# Reshaping a minibinder against a response regulator

The starting design is a helical minibinder of 91 residues. Its third helix lies across the target, a response regulator from Acidithiobacillaceae, while its second helix meets the two ends of the target chain.

Target: MRKRFILMAGDPELRAAVVAATPEGWGMTEATDLDGLGDWQEVLLHRFMLLSLDDDPRIEDPIELIDTLRREYQLNIAIFCLGGSQERRDAARSARADRFFDRDTGLQRLPEFFAQFGW

Starting design: MTEEEKKLFEKLSKMSYKELLEFFKSKIEEAEKAEAEGKISKEKFLKLLNVVIGEFNMVDRIGGDPEEDFDKEEVKEKLKNFVHEYFKLQQ

This is the structural model for those sequences.
């Protein structure tokens, strides 16, 4: 299985920071809504998802997206959330996202995620 | 649980965090190889992948996030569910 991950972020600075932290041999799939992810089977071929919870109008309803992936498609893909208010983190947790980080902390932890999912 | 399920569950319950991660990594690699060799379908590979990734995330959270409370009974419940689903897909 090729090393690929999903980035759902509208902020160009966050995107640039993620690109800078992405090791050689990894592909990044960008999306801002469910349609941008394509077929649900294709989503499973990604090692994990990074999802920004910042209040960014470019990302369409991230809580509903998580809920659809979990409840409708029953996908267990790792969903790591970056930033956002406590209210948005709580909603994402209820929708079954997996881990939550401040933006800066999450960016510092990316090498660990790439190493963990580099199998 | 069947005897085979009990054996695997007991084995997994004794594993360290690192051993569980390596076990789940090996199961993904095994399934990927089997699919590439035509021994299982792509659909079956994706179902196995989905089951194993769910457990992989649970084990990573336990070992990698000091802010998350670790509940040993929750881990046992998740391991039982994994064992059940894993053997269901092995038919």
């Amino acid at each position: 299985m090729r090393k690929r991950f999903i980035l759902m972020a509208g902020d160009p600075e966050l995107r640039a920071a993620v690109v800078a932290a992405t090791p050689e041999g990894w592909g990044m799939t960008e999306a801002t809504d469910l349609d941008g992810l394509g077929d649900w089977q294709e989503v499973l071929l990604h090692r994990f998802m990074l999802l920004s919870l910042d209040d960014d109008p470019r990302i369409e309803d991230p809580i509903e997206l998580i809920d659809t992936l979990r409840r409708e498609y029953q996908l267990n893909i790792a969903i790591f959330c970056l930033g956002g208010s406590q209210e948005r983190r709580d909603a994402a947790r209820s929708a079954r996202a997996d881990r939550f980080f401040d933006r800066d902390t999450g960016l510092q932890r990316l090498p660990e995620f790439f190493a963990q999912f580099g199998w | 649980m069947t005897e085979e399920e009990k054996k695997l569950f007991e084995k997994l319950s004794k594993m360290s965090y690192k051993e569980l991660l390596e076990f789940f990594k090996s199961k993904i690699e095994e399934a990927e190889k089997a699919e590439a060799e035509g021994k299982i379908s792509k659909e079956k590979f994706l179902k196995l992948l989905n089951v194993v990734i769910g457990e992989f995330n649970m084990v990573d959270r336990i070992g990698g996030d000091p802010e998350e409370d670790f509940d040993k009974e929750e881990v046992k419940e998740k391991l039982k569910n994994f064992v059940h689903e894993y053997f269901k897909l092995q038919q």

All structures here are computed, and each effect reflects a prediction model's rating of the interface, not a measurement. Every mutant is made from, and compared with, the working design, the best binder so far. Replaced residues always belong to the binder.

## 1. What follows from leucine in place of both Ile28 and Ala31?

Ile28 rests against target Trp119, while Ala31 has no steady target contact. The mutant is predicted to bind more tightly and becomes the working design. Leu28 keeps the tryptophan contact, binder Glu32 joins it, and binder Arg61 reaches target Asp98. Helix 2 may settle better, though neither replacement can be credited alone.

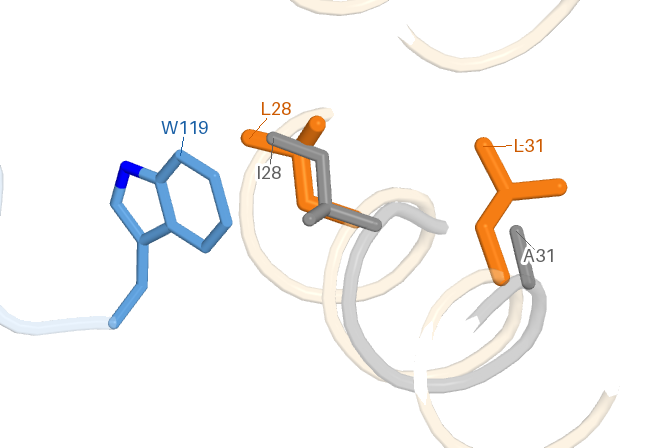
Leucine in place of Ile28 and Ala31, with target Trp119; old side chains are gray, new ones orange and target residues blue. Only one of the repeated predictions is pictured each time, with dashes for its possible hydrogen bonds; the text follows the consensus of the predictions, so the two can differ.

## 2. What about asparagine in place of Lys27, tryptophan of Leu31, histidine of Asn57 and lysine of Asp60?

Only the last two touch the target: Asn57 meets its Asn76 backbone and Ala78, and Asp60 forms a salt bridge with its Arg99, hydrogen-bonds to Gln116 and touches Phe117. Predicted binding is much weaker. His57 adds contacts, but Lys60 holds none. Putting a positive charge near target Arg99 is a plausible cause.

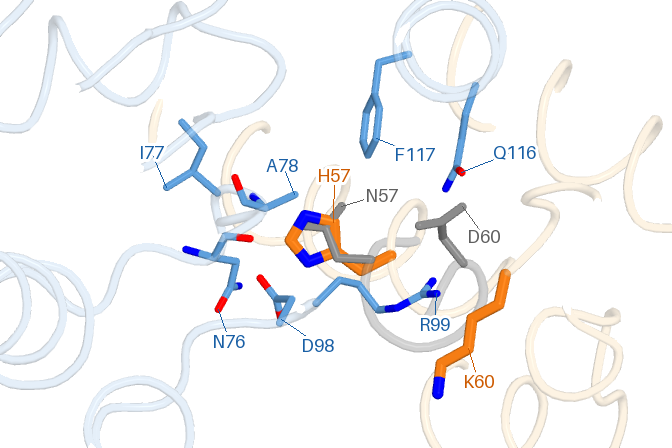
Histidine in place of Asn57 and lysine in place of Asp60, with target Asn76, Ala78, Arg99 and Gln116.

## 3. What comes of alanine in place of Glu22, isoleucine of Leu28, and asparagine of Phe56 and Gln90?

Phe56 lies against target Gln116, Phe117 and Trp119, and Leu28 shares the tryptophan; the others lack steady contacts. By the model, this mutant is far less likely to bind. Asn56 only grazes target Gln116 and Phe117, suggesting that a small polar group cannot cover this aromatic patch.

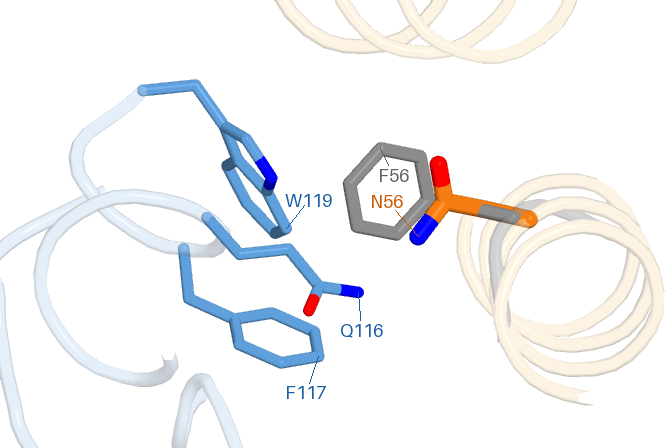
Asparagine in place of Phe56, with target Gln116, Phe117 and Trp119.

## 4. What happens with isoleucine in place of Leu28 and asparagine in place of Glu85?

Leu28 touches target Trp119, and Glu85 is outside the interface. Predicted binding is essentially unchanged, so the working design stays. Ile28 still reaches the tryptophan, and either aliphatic shape seems acceptable here.

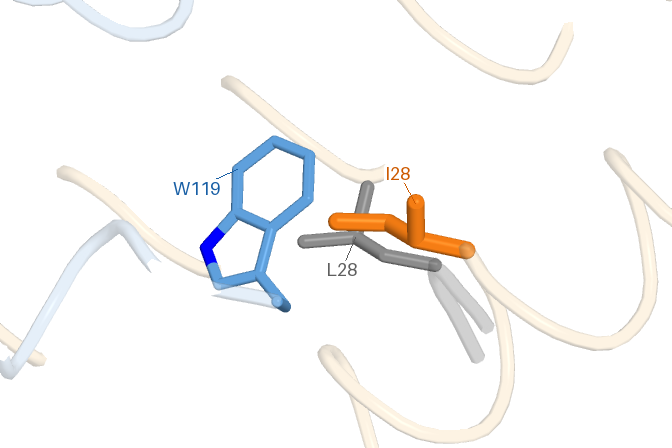
Isoleucine in place of Leu28, with target Trp119.

## 5. How does the binder fare with glutamine in place of Leu28 and alanine in place of Leu46?

Leu28 meets target Trp119, while Leu46 covers target Gln41, Leu44 and Leu45. The mutant is predicted to bind far more weakly. Gln28 keeps its contact and adds a hydrogen bond, but Ala46 reaches only target Leu44. Lost hydrophobic coverage probably contributes.

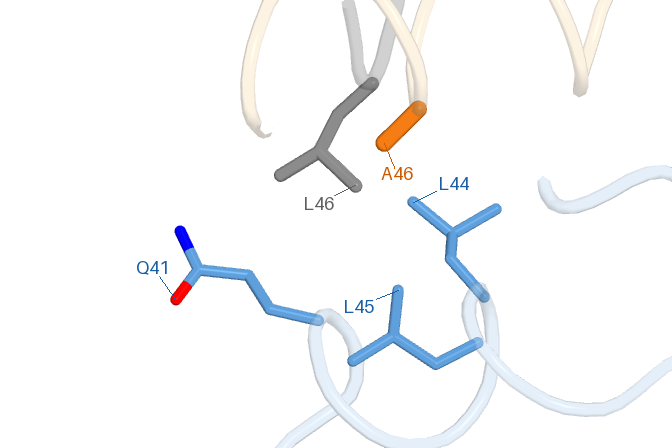
Alanine in place of Leu46, with target Gln41, Leu44 and Leu45.

## 6. What about tyrosine in place of Gly54 and tryptophan in place of Phe56?

Gly54 just brushes target Asn76, and Phe56 spans target Gln116, Phe117 and Trp119. Binding becomes much less likely, by the model. Tyr54 leans on the asparagine, while Trp56 loses target Trp119. Either bulky ring may disturb the seating of helix 3.

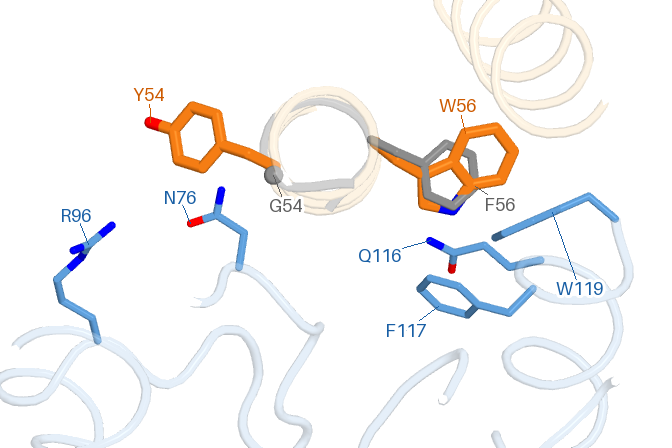
Tyrosine in place of Gly54 and tryptophan in place of Phe56, with target Asn76, Gln116, Phe117 and Trp119.

## 7. What follows from leucine in place of Val51, isoleucine of Val59 and Leu89, and aspartate of Lys76?

None of these residues steadily touches the target. The mutant is predicted to bind more tightly, and all four replacements carry forward. The new side chains also lack steady contacts, and binder Leu46 loses target Leu45, so the contacts do not explain the gain.

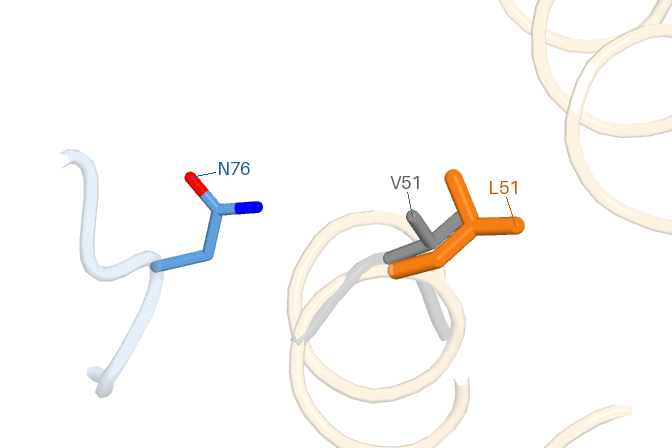
Leucine in place of Val51, with target Asn76.

## 8. What happens with lysine in place of Leu28 and histidine in place of Asn57?

Leu28 sits against target Trp119; Asn57 now touches target Ala78 and hydrogen-bonds to target Asp98. The model predicts much weaker binding. Lys28 bonds to the tryptophan's backbone but approaches target Arg47, and His57 trades the aspartate bond for contact with target Phe117. Charge repulsion and the lost bond could both matter.

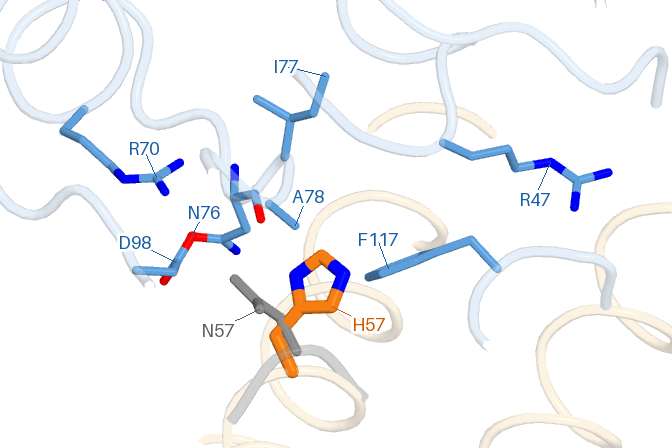
Histidine in place of Asn57, with target Ala78, Asp98 and Phe117.

## 9. What comes of glutamine in place of Phe56 and histidine in place of Asn57?

Phe56 covers target Gln116, Phe117 and Trp119, while Asn57 meets target Ala78 and Asp98. This mutant is predicted to bind more weakly. His57 retains both partners, but Gln56 offers only a hydrogen bond to the backbone of target Gln116. The missing ring is the likelier cause.

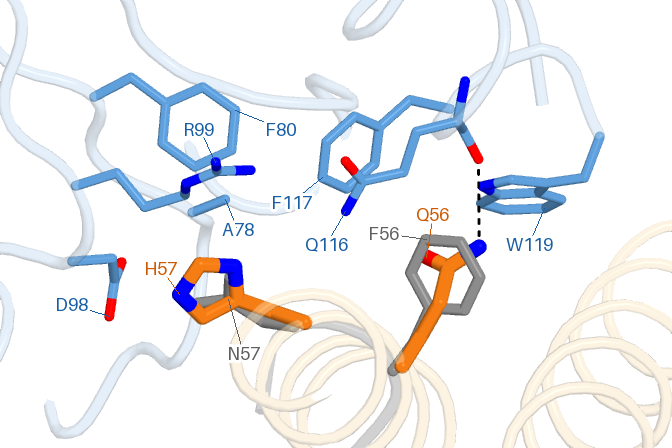
Glutamine in place of Phe56 and histidine in place of Asn57, with target Ala78, Asp98, Gln116, Phe117 and Trp119.

## 10. What about arginine in place of Leu46 and methionine in place of Arg61?

Leu46 touches target Gln41 and Leu44; Arg61 lies along target Asp98 and Arg99, forming a salt bridge with the aspartate. By the model, the mutant is less likely to bind. Both new residues keep those neighbours, but the bridge disappears. That loss, or a charge beside target Leu44, may be responsible.

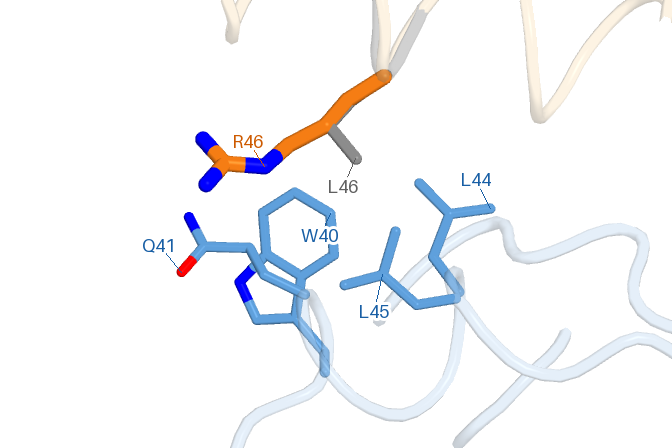
Arginine in place of Leu46, with target Trp40, Gln41, Leu44 and Leu45.

## 11. How does the binder fare with arginine in place of Leu49 and threonine in place of Asn57?

Leu49 contacts target Met1 and Leu44, and Asn57 meets target Ala78 and Asp98. Tighter binding is predicted, and both replacements enter the working design. Arg49 hydrogen-bonds to the target backbone at Leu44, Leu45 and His46 and reaches target Trp119. These gains may outweigh repulsion from nearby target Arg47. Thr57, which keeps both neighbours without the hydrogen bond, may also contribute.

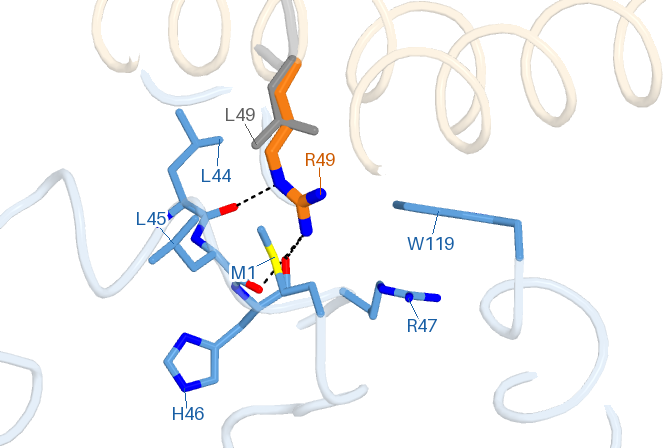
Arginine in place of Leu49, with target Leu44, Leu45, His46, Arg47 and Trp119.

## 12. What follows from glutamine in place of Tyr17 and glutamate in place of Gly64?

Tyr17 skims target Gln116, and the Gly64 backbone hydrogen-bonds to target Arg99. The mutant is about as likely to bind, by the model, and is not kept. Gln17 has no steady contact, while Glu64 forms salt bridges with target Arg99 and Arg109. At the interface's edge, these may barely repay the cost of shedding water.

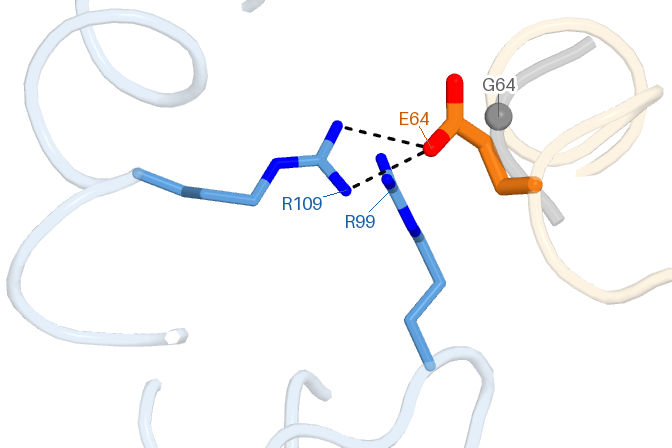
Glutamate in place of Gly64, with target Arg99 and Arg109.

## 13. What happens with methionine in place of Lys25 and isoleucine in place of Leu28?

Both residues rest on target Trp119. The mutant is predicted to bind much more weakly. Both replacements still touch the tryptophan, but binder Arg49 loses it, binder Glu32 loses its salt bridge to target Arg47, and binder Ile53 leaves target Asn76. Since Ile28 is tolerated in mutant 4, Met25 or the changed surroundings may explain the drop.

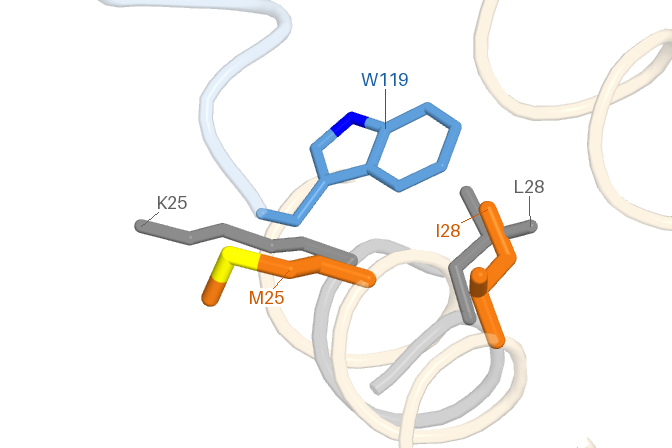
Methionine in place of Lys25 and isoleucine in place of Leu28, with target Trp119.

## 14. What about leucine in place of Glu29 and Asn50, alanine of Phe56 and lysine of Arg61?

Glu29 touches target Trp119, Asn50 hydrogen-bonds to the target backbone at Gln74 and Asn76, Phe56 covers the aromatic patch, and Arg61 pairs with target Asp98. The model finds binding far less likely. It cannot place the binder reliably, so no new contacts can be read. Removing the Asn50 amide and Phe56 ring together is a plausible cause.

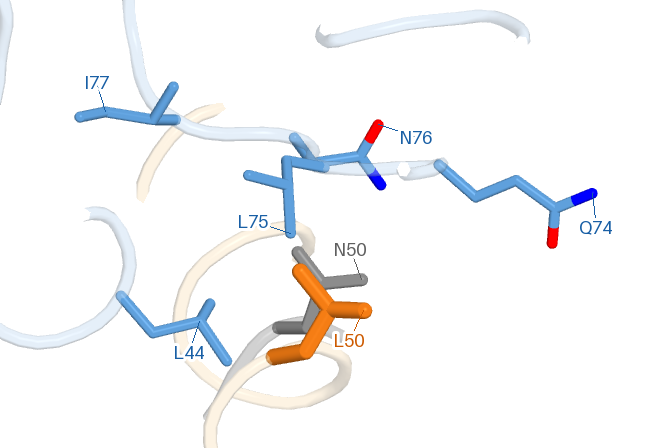
Leucine in place of Asn50, with target Leu44, Gln74 and Asn76.

## 15. What comes of isoleucine in place of Glu35 and histidine in place of Asn50?

Glu35 has no steady contact, whereas Asn50 touches target Leu44 and bonds to target Gln74 and Asn76. Predicted binding is far weaker. Ile35 grazes target Met1, and His50 keeps the leucine and glutamine but loses target Asn76. The compact amide probably fits this loop's backbone better than a ring does.

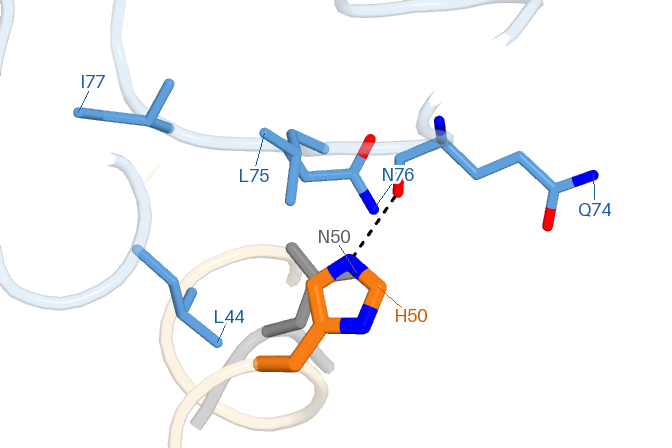
Histidine in place of Asn50, with target Leu44, Gln74 and Asn76.

## 16. What follows from phenylalanine in place of Leu28 and histidine in place of Asp60?

Leu28 meets target Trp119, while Asp60 pairs with target Arg99 and hydrogen-bonds to target Gln116. The mutant is predicted to bind more weakly. Phe28 keeps the tryptophan, though binder Glu29 loses it. His60 adds contact with target Phe113 and Phe117 but gives up the salt bridge, which may be worth more than the added surface.

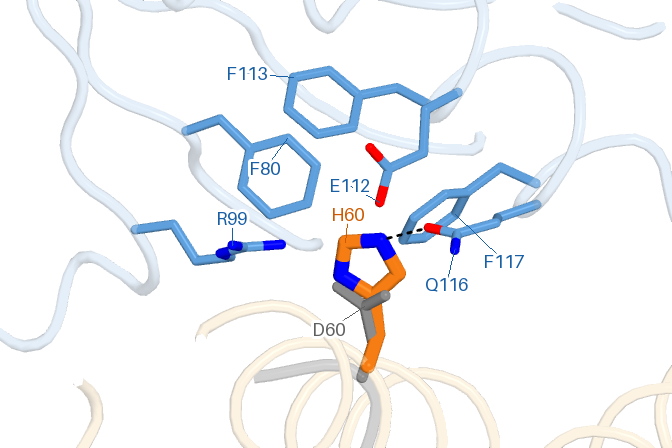
Histidine in place of Asp60, with target Arg99, Phe113, Gln116 and Phe117.

## 17. What happens with threonine in place of Gly54 and glutamine in place of Arg61?

Gly54 lightly touches target Asn76, and Arg61 forms a salt bridge with target Asp98. By the model, this mutant is much less likely to bind. Thr54 hydrogen-bonds to target Asn76, but the backbone of binder Asn50 stops doing so, and Gln61 exchanges the bridge for a bond to the aspartate's backbone. Crowding and lost charge pairing are both possible reasons.

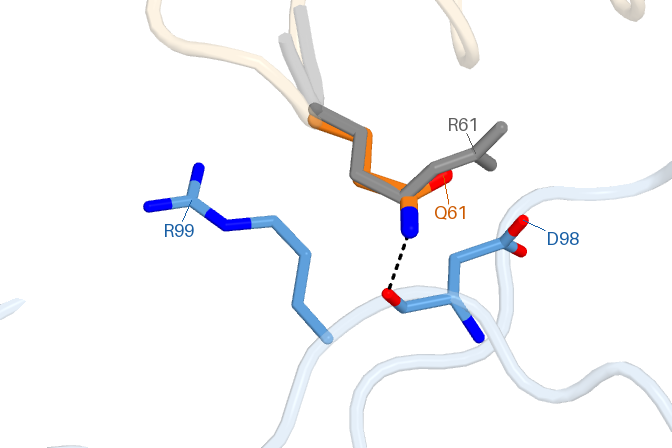
Glutamine in place of Arg61, with target Asp98 and Arg99.

## What this target wants from a binder

The best design is mutant 11, predicted to bind much more tightly than the start. It carries Leu28, Leu31, Arg49, Leu51, Thr57, Ile59, Asp76 and Ile89.

Final design: MTEEEKKLFEKLSKMSYKELLEFFKSKLEELEKAEAEGKISKEKFLKLRNLVIGEFTMIDRIGGDPEEDFDKEEVDEKLKNFVHEYFKIQQ

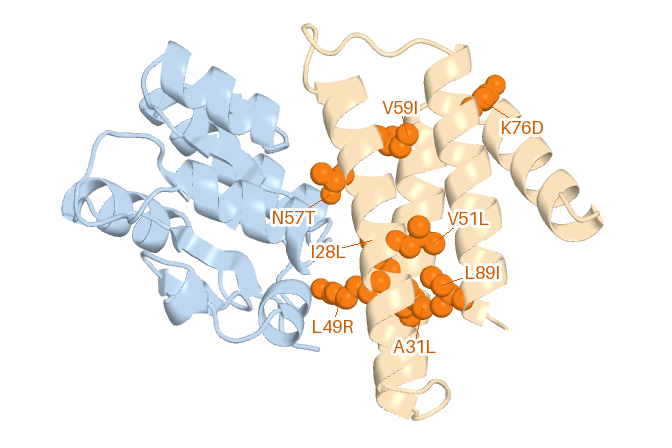
The final complex, with the target pale blue, the binder pale orange and side chains that differ from the start as orange spheres.

Because replacements come in groups, preferences at single positions are inferences. Along binder helix 3, the predictions favor leucine at 46 against target Leu44, arginine at 49 and asparagine at 50 to hydrogen-bond with the target backbone, and phenylalanine at 56 against target Phe117 and Trp119. Glycine suits 54, and a small polar residue suits 57. Aspartate at 60 and arginine at 61 complement target Arg99 and Asp98. On helix 2, the predictions favor Lys25 and an aliphatic residue at 28 beside target Trp119, with Glu32 near target Arg47.

They disfavor shrinking binder position 46, adding bulk at 54, changing Asn50 or Phe56, and putting histidine at 57 or a positive charge at 28 or 60. In these models, extra contacts do not make up for breaking the salt bridges at 60 and 61.